Side-chain replacements in a minibinder against a cacao TF-B3 protein

The target is a TF-B3 domain-containing protein from Theobroma cacao, possibly just one domain of the full protein.

Target sequence: MAIVSKMIVEGDMKQLTITKNFDGEPFPSAAHGGKMRVRDEPGALWTFKYKVKSTNERVLSGHWMQFVQNNSVRVGDTVAIDKNDGWSSEAAEYKVEVIRRVQNRSDQ

The site centres on strand residues, including K35, R37 and the stretch from G43 to K49. Around them lie loop residues such as G33 and H63, and a helix bearing Q66 and N70.

Starting binder, 64 residues: QSLFKKEPENGIYTDEELDELVYRENFESAAREYRKDPGKPFYRKPYLLTKRMYEEYLARVAAQ

Predicted starting complex, target first:
């Protein structure tokens, strides 16, 4: 269901780079107008700069690092972005979840 | 059109307009959530952070 699901690597801590779909959901199109509004799990609303740099490379930047810091995202966590099917003018078009590695315990 | 009346005339923001919009939207969104429940630390932190970022952005623009 998620349009993006990526395990966070060191380079994603400052800006998120999305190179291709992993499981059938298309990447958001280049017609997004330069920004994406995304609601996080605690309910905070973030507006990220969104750029399509190459055929398979999409970047979320601007306030991305602040989102990472505020949500305590760590390398090895997975970020999942999905569309809000019930989107309204006051709701973000997208939502983001952070799937923490702690509960799996395989890397401790 | 939009109830917020902040639509660009040709549907495309310049880089400068986009930067201003992004800094301002993050601050205003966080401020709105913070005002609903100012006693909760997880609302206060994003508000203070985005406020500082917006103020620093405005200072940079004014200096250039």
């Amino acid at each position: 269901m998620a349009i993006v699901s990526k395990m966070i690597v060191e380079g994603d801590m400052k800006q998120l780079t999305i190179t291709k779909n992993f499981d059938g959901e298309p990447f958001p199109s280049a017609a997004h107008g330069g920004k994406m509004r995304v609601r996080d799990e605690p309910g905070a609303l973030w507006t990220f700069k969104y750029k399509v740099k190459s055929t398979n490379e999409r970047v979320l930047s601007g306030h991305w690092m602040q989102f990472v810091q505020n949500n305590s995202v760590r390398v090895g966590d997975t970020v999942a972005i999905d569309k809000n099917d019930g989107w309204s003018s006051e709701a973000a078009e997208y939502k983001v979840e952070v799937i923490r590695r702690v509960q799996n315990r395989s890397d401790q | 059109q939009s109830l917020f009346k902040k639509e660009p005339e040709n549907g495309i923001y310049t880089d400068e307009e986009l930067d201003e919009l992004v800094y301002r939207e993050n601050f205003e969104s966080a401020a709105r959530e913070y005002r609903k429940d100012p006693g909760k630390p997880f609302y206060r932190k994003p508000y203070l952070l985005t406020k500082r970022m917006y103020e620093e952005y405005l200072a940079r623009v004014a200096a250039q």

The binder's first helix lies across the target's strands, while its second meets target H63, Q66 and N70. All structures and binding outcomes here are computed predictions, and experiments might show otherwise. Each design is made from the template, meaning the best design so far, and compared with it.

1. E33D/F42V ranks higher than the starting binder. In the first helix, binder E33 only grazes target R39, and the shorter aspartate lightly touches G43 and L45 as well. In the second, binder F42 just reaches target P42, whereas valine packs against P42 and G43. Binder P46 loses its contact with target N70. Smaller side chains may let the helices settle closer, though neither replacement can be credited alone. Both enter the template.

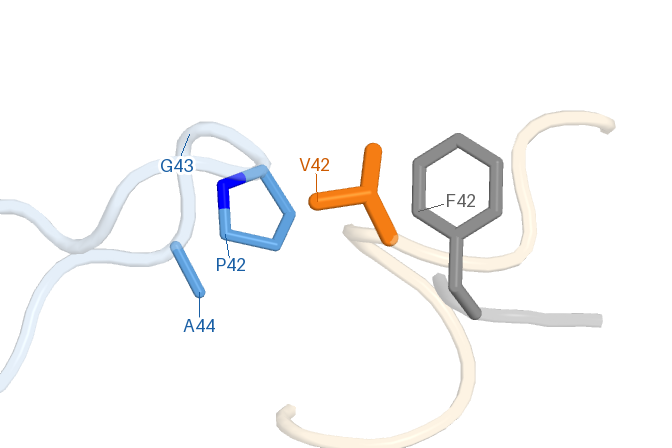
F42V beside target P42, G43 and A44, with the old side chain gray, the new one orange and target residues blue. Throughout, dashed lines are the polar contacts of just the one model drawn; some don't hold up in repeat predictions, and the text doesn't count them.

2. With Y13Q/L18H, the design ranks lower. Binder Y13, in a loop, rests on target G33, and L18, in the first helix, on target K49. Neither polar replacement keeps a steady contact, and the binder sits differently, suggesting that nonpolar packing helps position this end. The template stays unchanged.

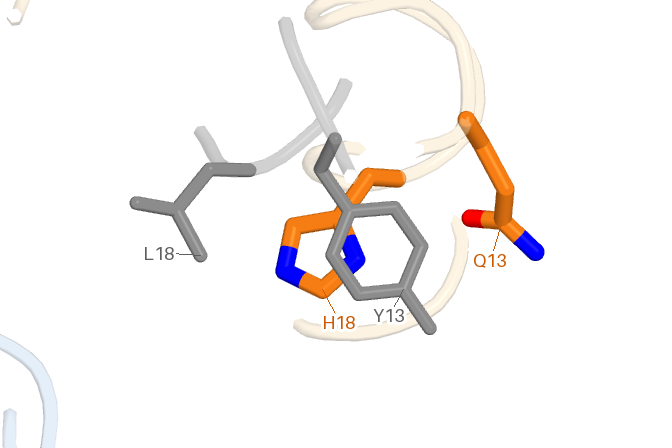
Y13Q and L18H, with the old binder laid onto the new pose.

3. F4W/N26R ranks far lower. Binder F4 has no lasting target contact, but N26, in the first helix, hydrogen-bonds to the backbone of target T47 and to H63, packing against both. The new design has no reliable pose. A long, charged arginine probably cannot reproduce the short amide's bonds, although the tryptophan may contribute too.

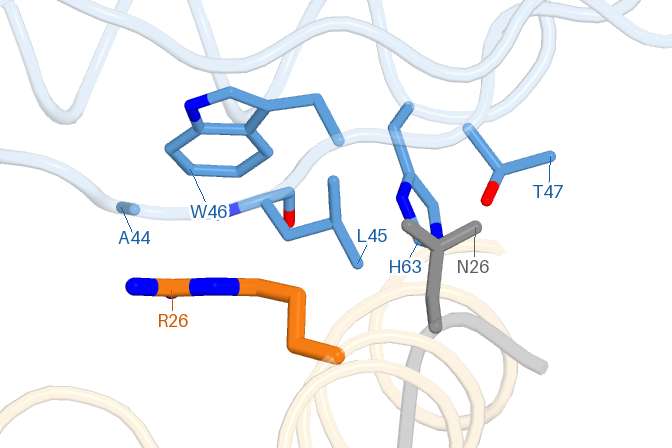
N26R with target A44, L45, W46, T47 and H63.

4. The pair G11F/V22E ranks far lower. Binder G11 makes a backbone-to-backbone hydrogen bond with target G33, which phenylalanine loses. Binder V22 packs against target T47 and K49; glutamate instead forms a salt bridge with K49 and a hydrogen bond to the G62 backbone, in a changed pose. These polar contacts apparently do not make up for the original fit.

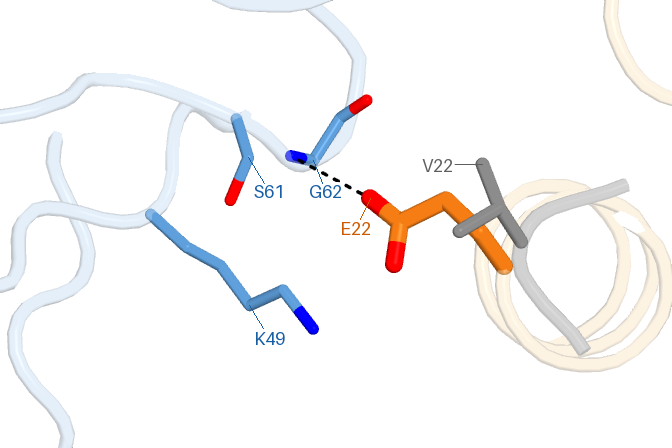
V22E with target K49, S61 and G62, the old binder laid onto the new pose.

5. E25Q/N26W gives a design that ranks far lower. Binder E25, paired with target R37 at the start, forms a salt bridge with target K35 in the template. Glutamine removes its charge, while tryptophan puts a bulky ring where binder N26 bonds to target T47 and H63. Either loss could explain why the binder can no longer be placed with confidence.

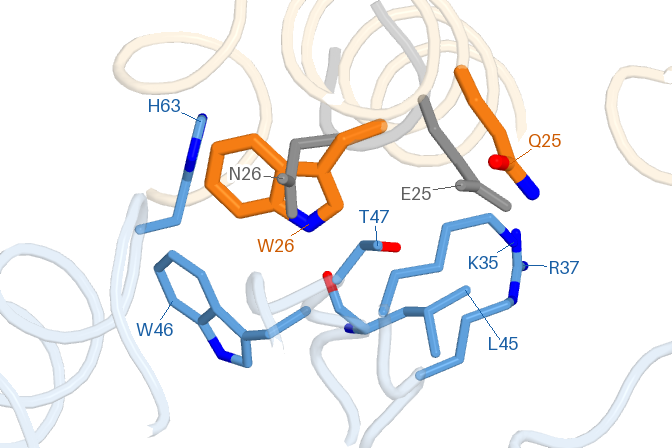
E25Q and N26W on the earlier pose, near target K35, R37, T47 and H63.

6. L3M/D33G ranks far lower, and its pose is uncertain. Binder L3 has no steady target contact, and D33 only brushes target R39, G43 and L45, so the contacts explain little. Glycine's flexibility may destabilize the first helix.

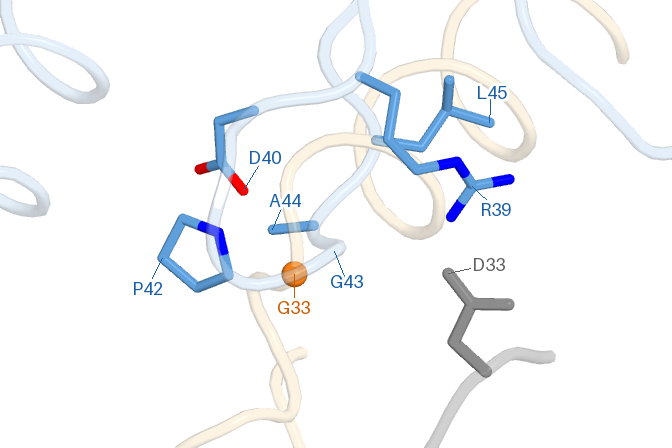
D33G on the earlier pose, near target R39, G43 and L45.

7. Carrying E7I/E25S, the binder ranks far lower and has no dependable placement. Its loop residue E7 makes no persistent target contact, which points toward position 25. Serine is short and neutral, so it cannot keep the salt bridge to target K35. As in design 5, however, the loss of that charge is not isolated.

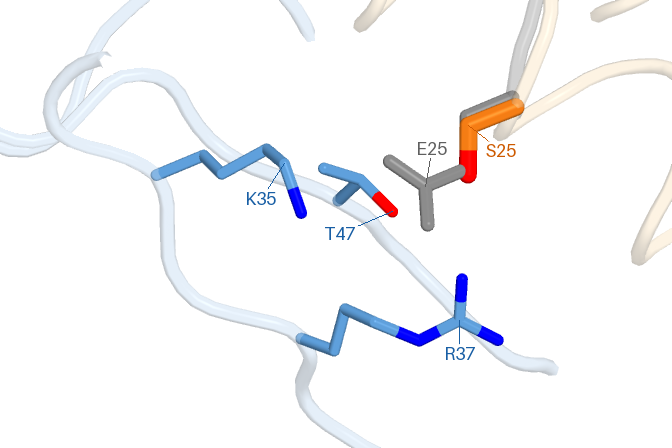
E25S on the earlier pose, with target K35, R37 and T47.

8. L18M/L21R ranks far lower than the template. These first-helix leucines lie against target K49 and K35 respectively; lysine offers a nonpolar stem as well as a charged tip. Methionine is more flexible than leucine, and arginine brings positive charge toward K35. Both could unsettle the packing, and no trustworthy pose emerges.

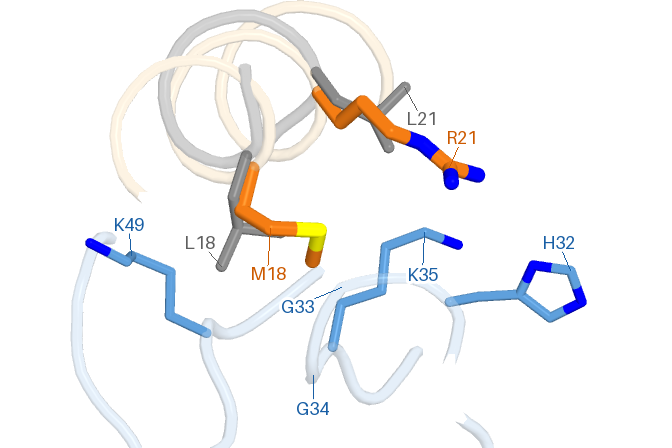
L18M and L21R on the earlier pose, near target G34, K35 and K49.

9. At the same positions, L18F/L21F ranks far lower. Phenylalanine preserves the nonpolar character of the leucines that meet target K49 and K35, yet the binder's placement becomes uncertain. Hydrophobicity alone seems insufficient, perhaps because one or both rigid rings fit poorly.

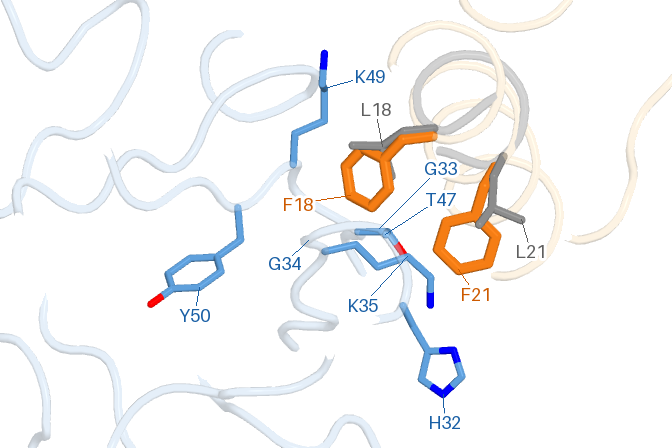
L18F and L21F on the earlier pose, near target G34, K35 and K49.

10. The G11F/L21E design ranks far lower, with no clear pose. Glutamate might in principle pair with target K35, but it replaces the leucine that packs there. Phenylalanine also restricts the loop where binder G11 bonds to the backbone of target G33. G11F is shared with design 4, making it a suspect without proving it responsible.

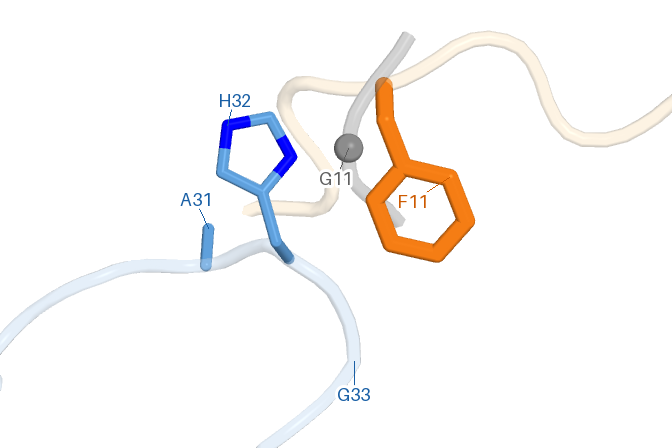
G11F on the earlier pose, with target A31, H32 and G33.

11. E25T/V42Y ranks far lower. Binder position 25 trades its salt bridge with target K35 for a hydrogen bond to H63, and position 42 leaves target P42 and G43 for H32. These new partners reflect a different pose. The lost charge, the return of a large ring at 42, or both may disfavor the earlier arrangement.

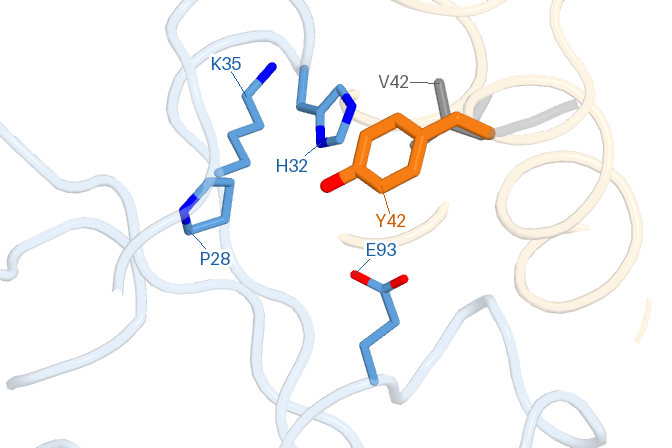
V42Y with target P28, H32, K35 and E93, the old binder laid onto the new pose.

12. With V22A/V42N, the design ranks far lower and cannot be positioned reliably. Alanine trims away the branches that binder V22 sets against target T47 and K49. Asparagine puts a polar amide where binder V42 meets target P42 and G43. Both plausibly cost nonpolar packing, one in each helix.

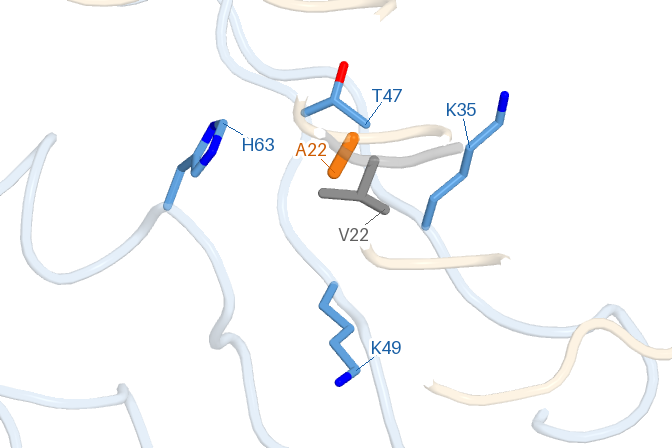
V22A with target K35, T47, K49 and H63.

13. E7Y/P46R ranks far lower. Binder E7 has no steady partner on the target, while P46, in the second helix, rests against target A44. The new pose is too uncertain to supply contacts, but a charged arginine may be ill suited to the largely nonpolar surface around that alanine.

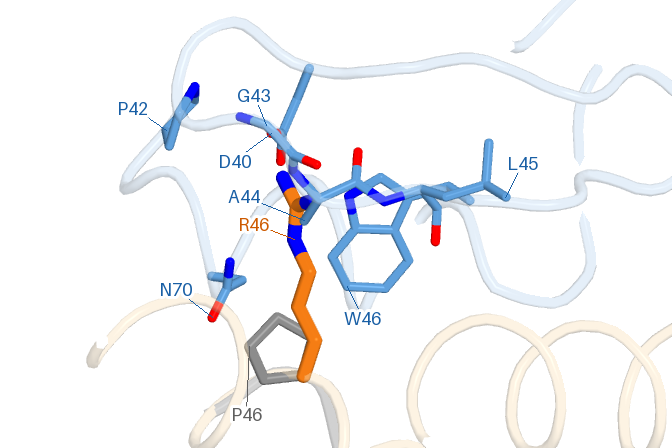
P46R on the earlier pose, near target A44, L45, W46 and N70.

14. The combination L3K/P46W ranks far lower. Binder position 3 lacks a steady contact before and after. The new tryptophan keeps proline's contact with target A44 and adds target W46 and N70, but the pose changes. Its large double ring may fit only by displacing the binder, so added contacts need not mean improvement.

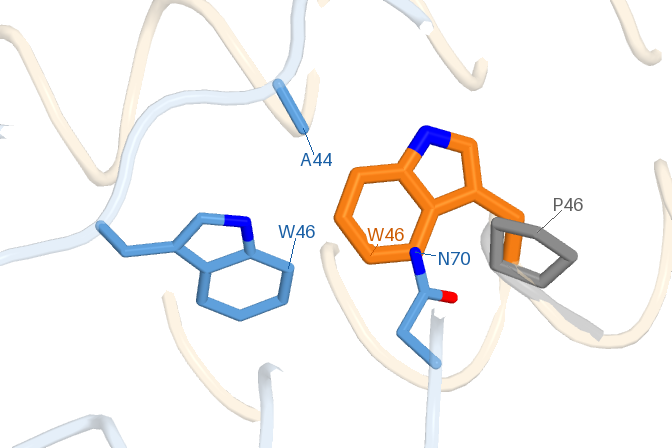
P46W with target A44, W46 and N70, the old binder laid onto the new pose.

15. K40N/P46F ranks higher. Binder loop position 40 has no lasting target contact with either side chain. Phenylalanine extends the packing at binder position 46 from target A44 alone to A44, L45 and W46. Its single ring may suit this nonpolar patch better than charged arginine or bulkier tryptophan, though each comes with a different second replacement. K40N and P46F both join the template.

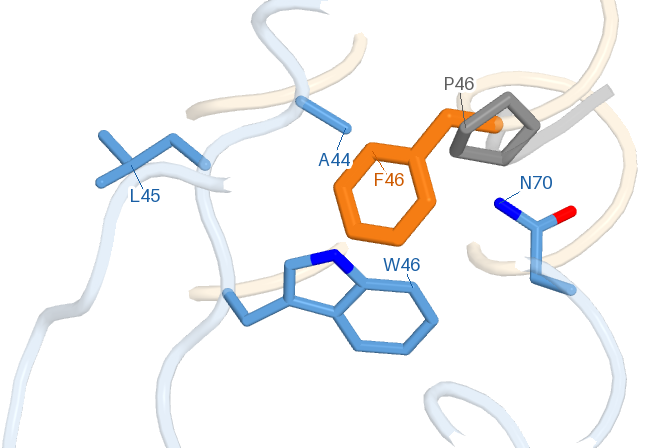
P46F with target A44, L45, W46 and N70.

16. V22L/D33A ranks far lower, leaving no convincing pose. In the updated template, binder D33 forms a salt bridge with target R39, which alanine cannot make. Leucine adds bulk where binder V22 fits against target T47 and K49. Lost charge or crowding could be responsible, and neither replacement is kept.

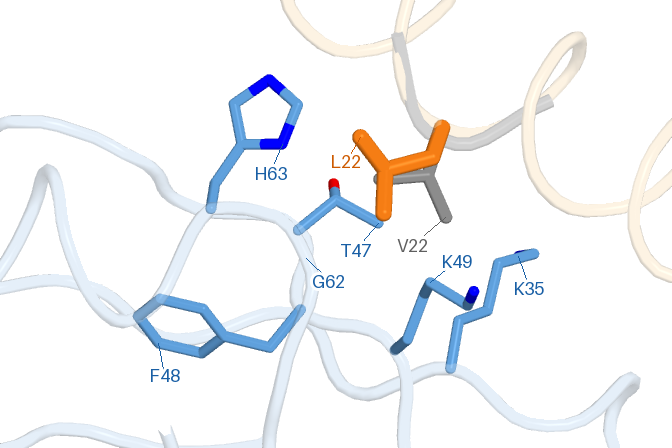
V22L on the earlier pose, near target T47, K49 and H63.

The best overall is design 15, which carries E33D/K40N/F42V/P46F and ranks far higher than the starting binder.

Final sequence: QSLFKKEPENGIYTDEELDELVYRENFESAARDYRKDPGNPVYRKFYLLTKRMYEEYLARVAAQ

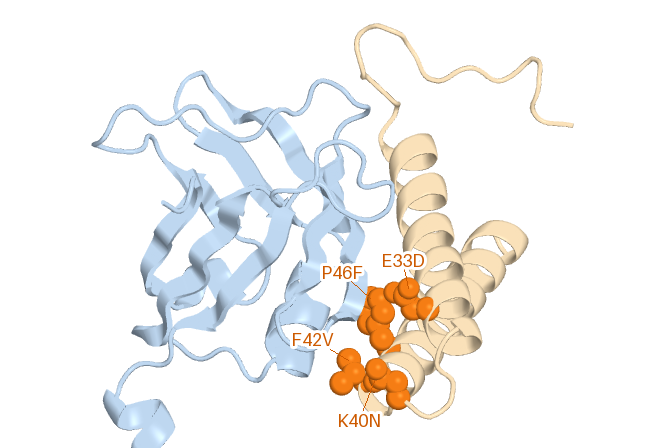
The whole final complex, with the target pale blue, the binder pale orange and side chains that differ from the start as orange spheres.

Against this target, the predictions favor a first helix that offers acidic side chains to the basic strand surface: binder D15 and D19 pair with target K49, E25 with K35, and D33 with R39. Among them, compact V22 packs against target T47 and K49, and the small amide of N26 bonds to the T47 backbone and to H63. The favored designs also keep leucines at binder positions 18 and 21, with G11 and Y13 in the preceding loop.

In the second helix, the predictions favor a small nonpolar residue at 42, against target P42, and phenylalanine at 46, across target A44 to W46. Binder K45 hydrogen-bonds to target N70, while binder L49 and M53 pack around target Q66, though these three are never varied.

Because replacements come in pairs, preferences at single positions remain inferences. With that caution, the predictions argue against removing the acids at binder positions 25 and 33, enlarging 26, changing the size or charge of 22, or placing arginine or tryptophan at 46.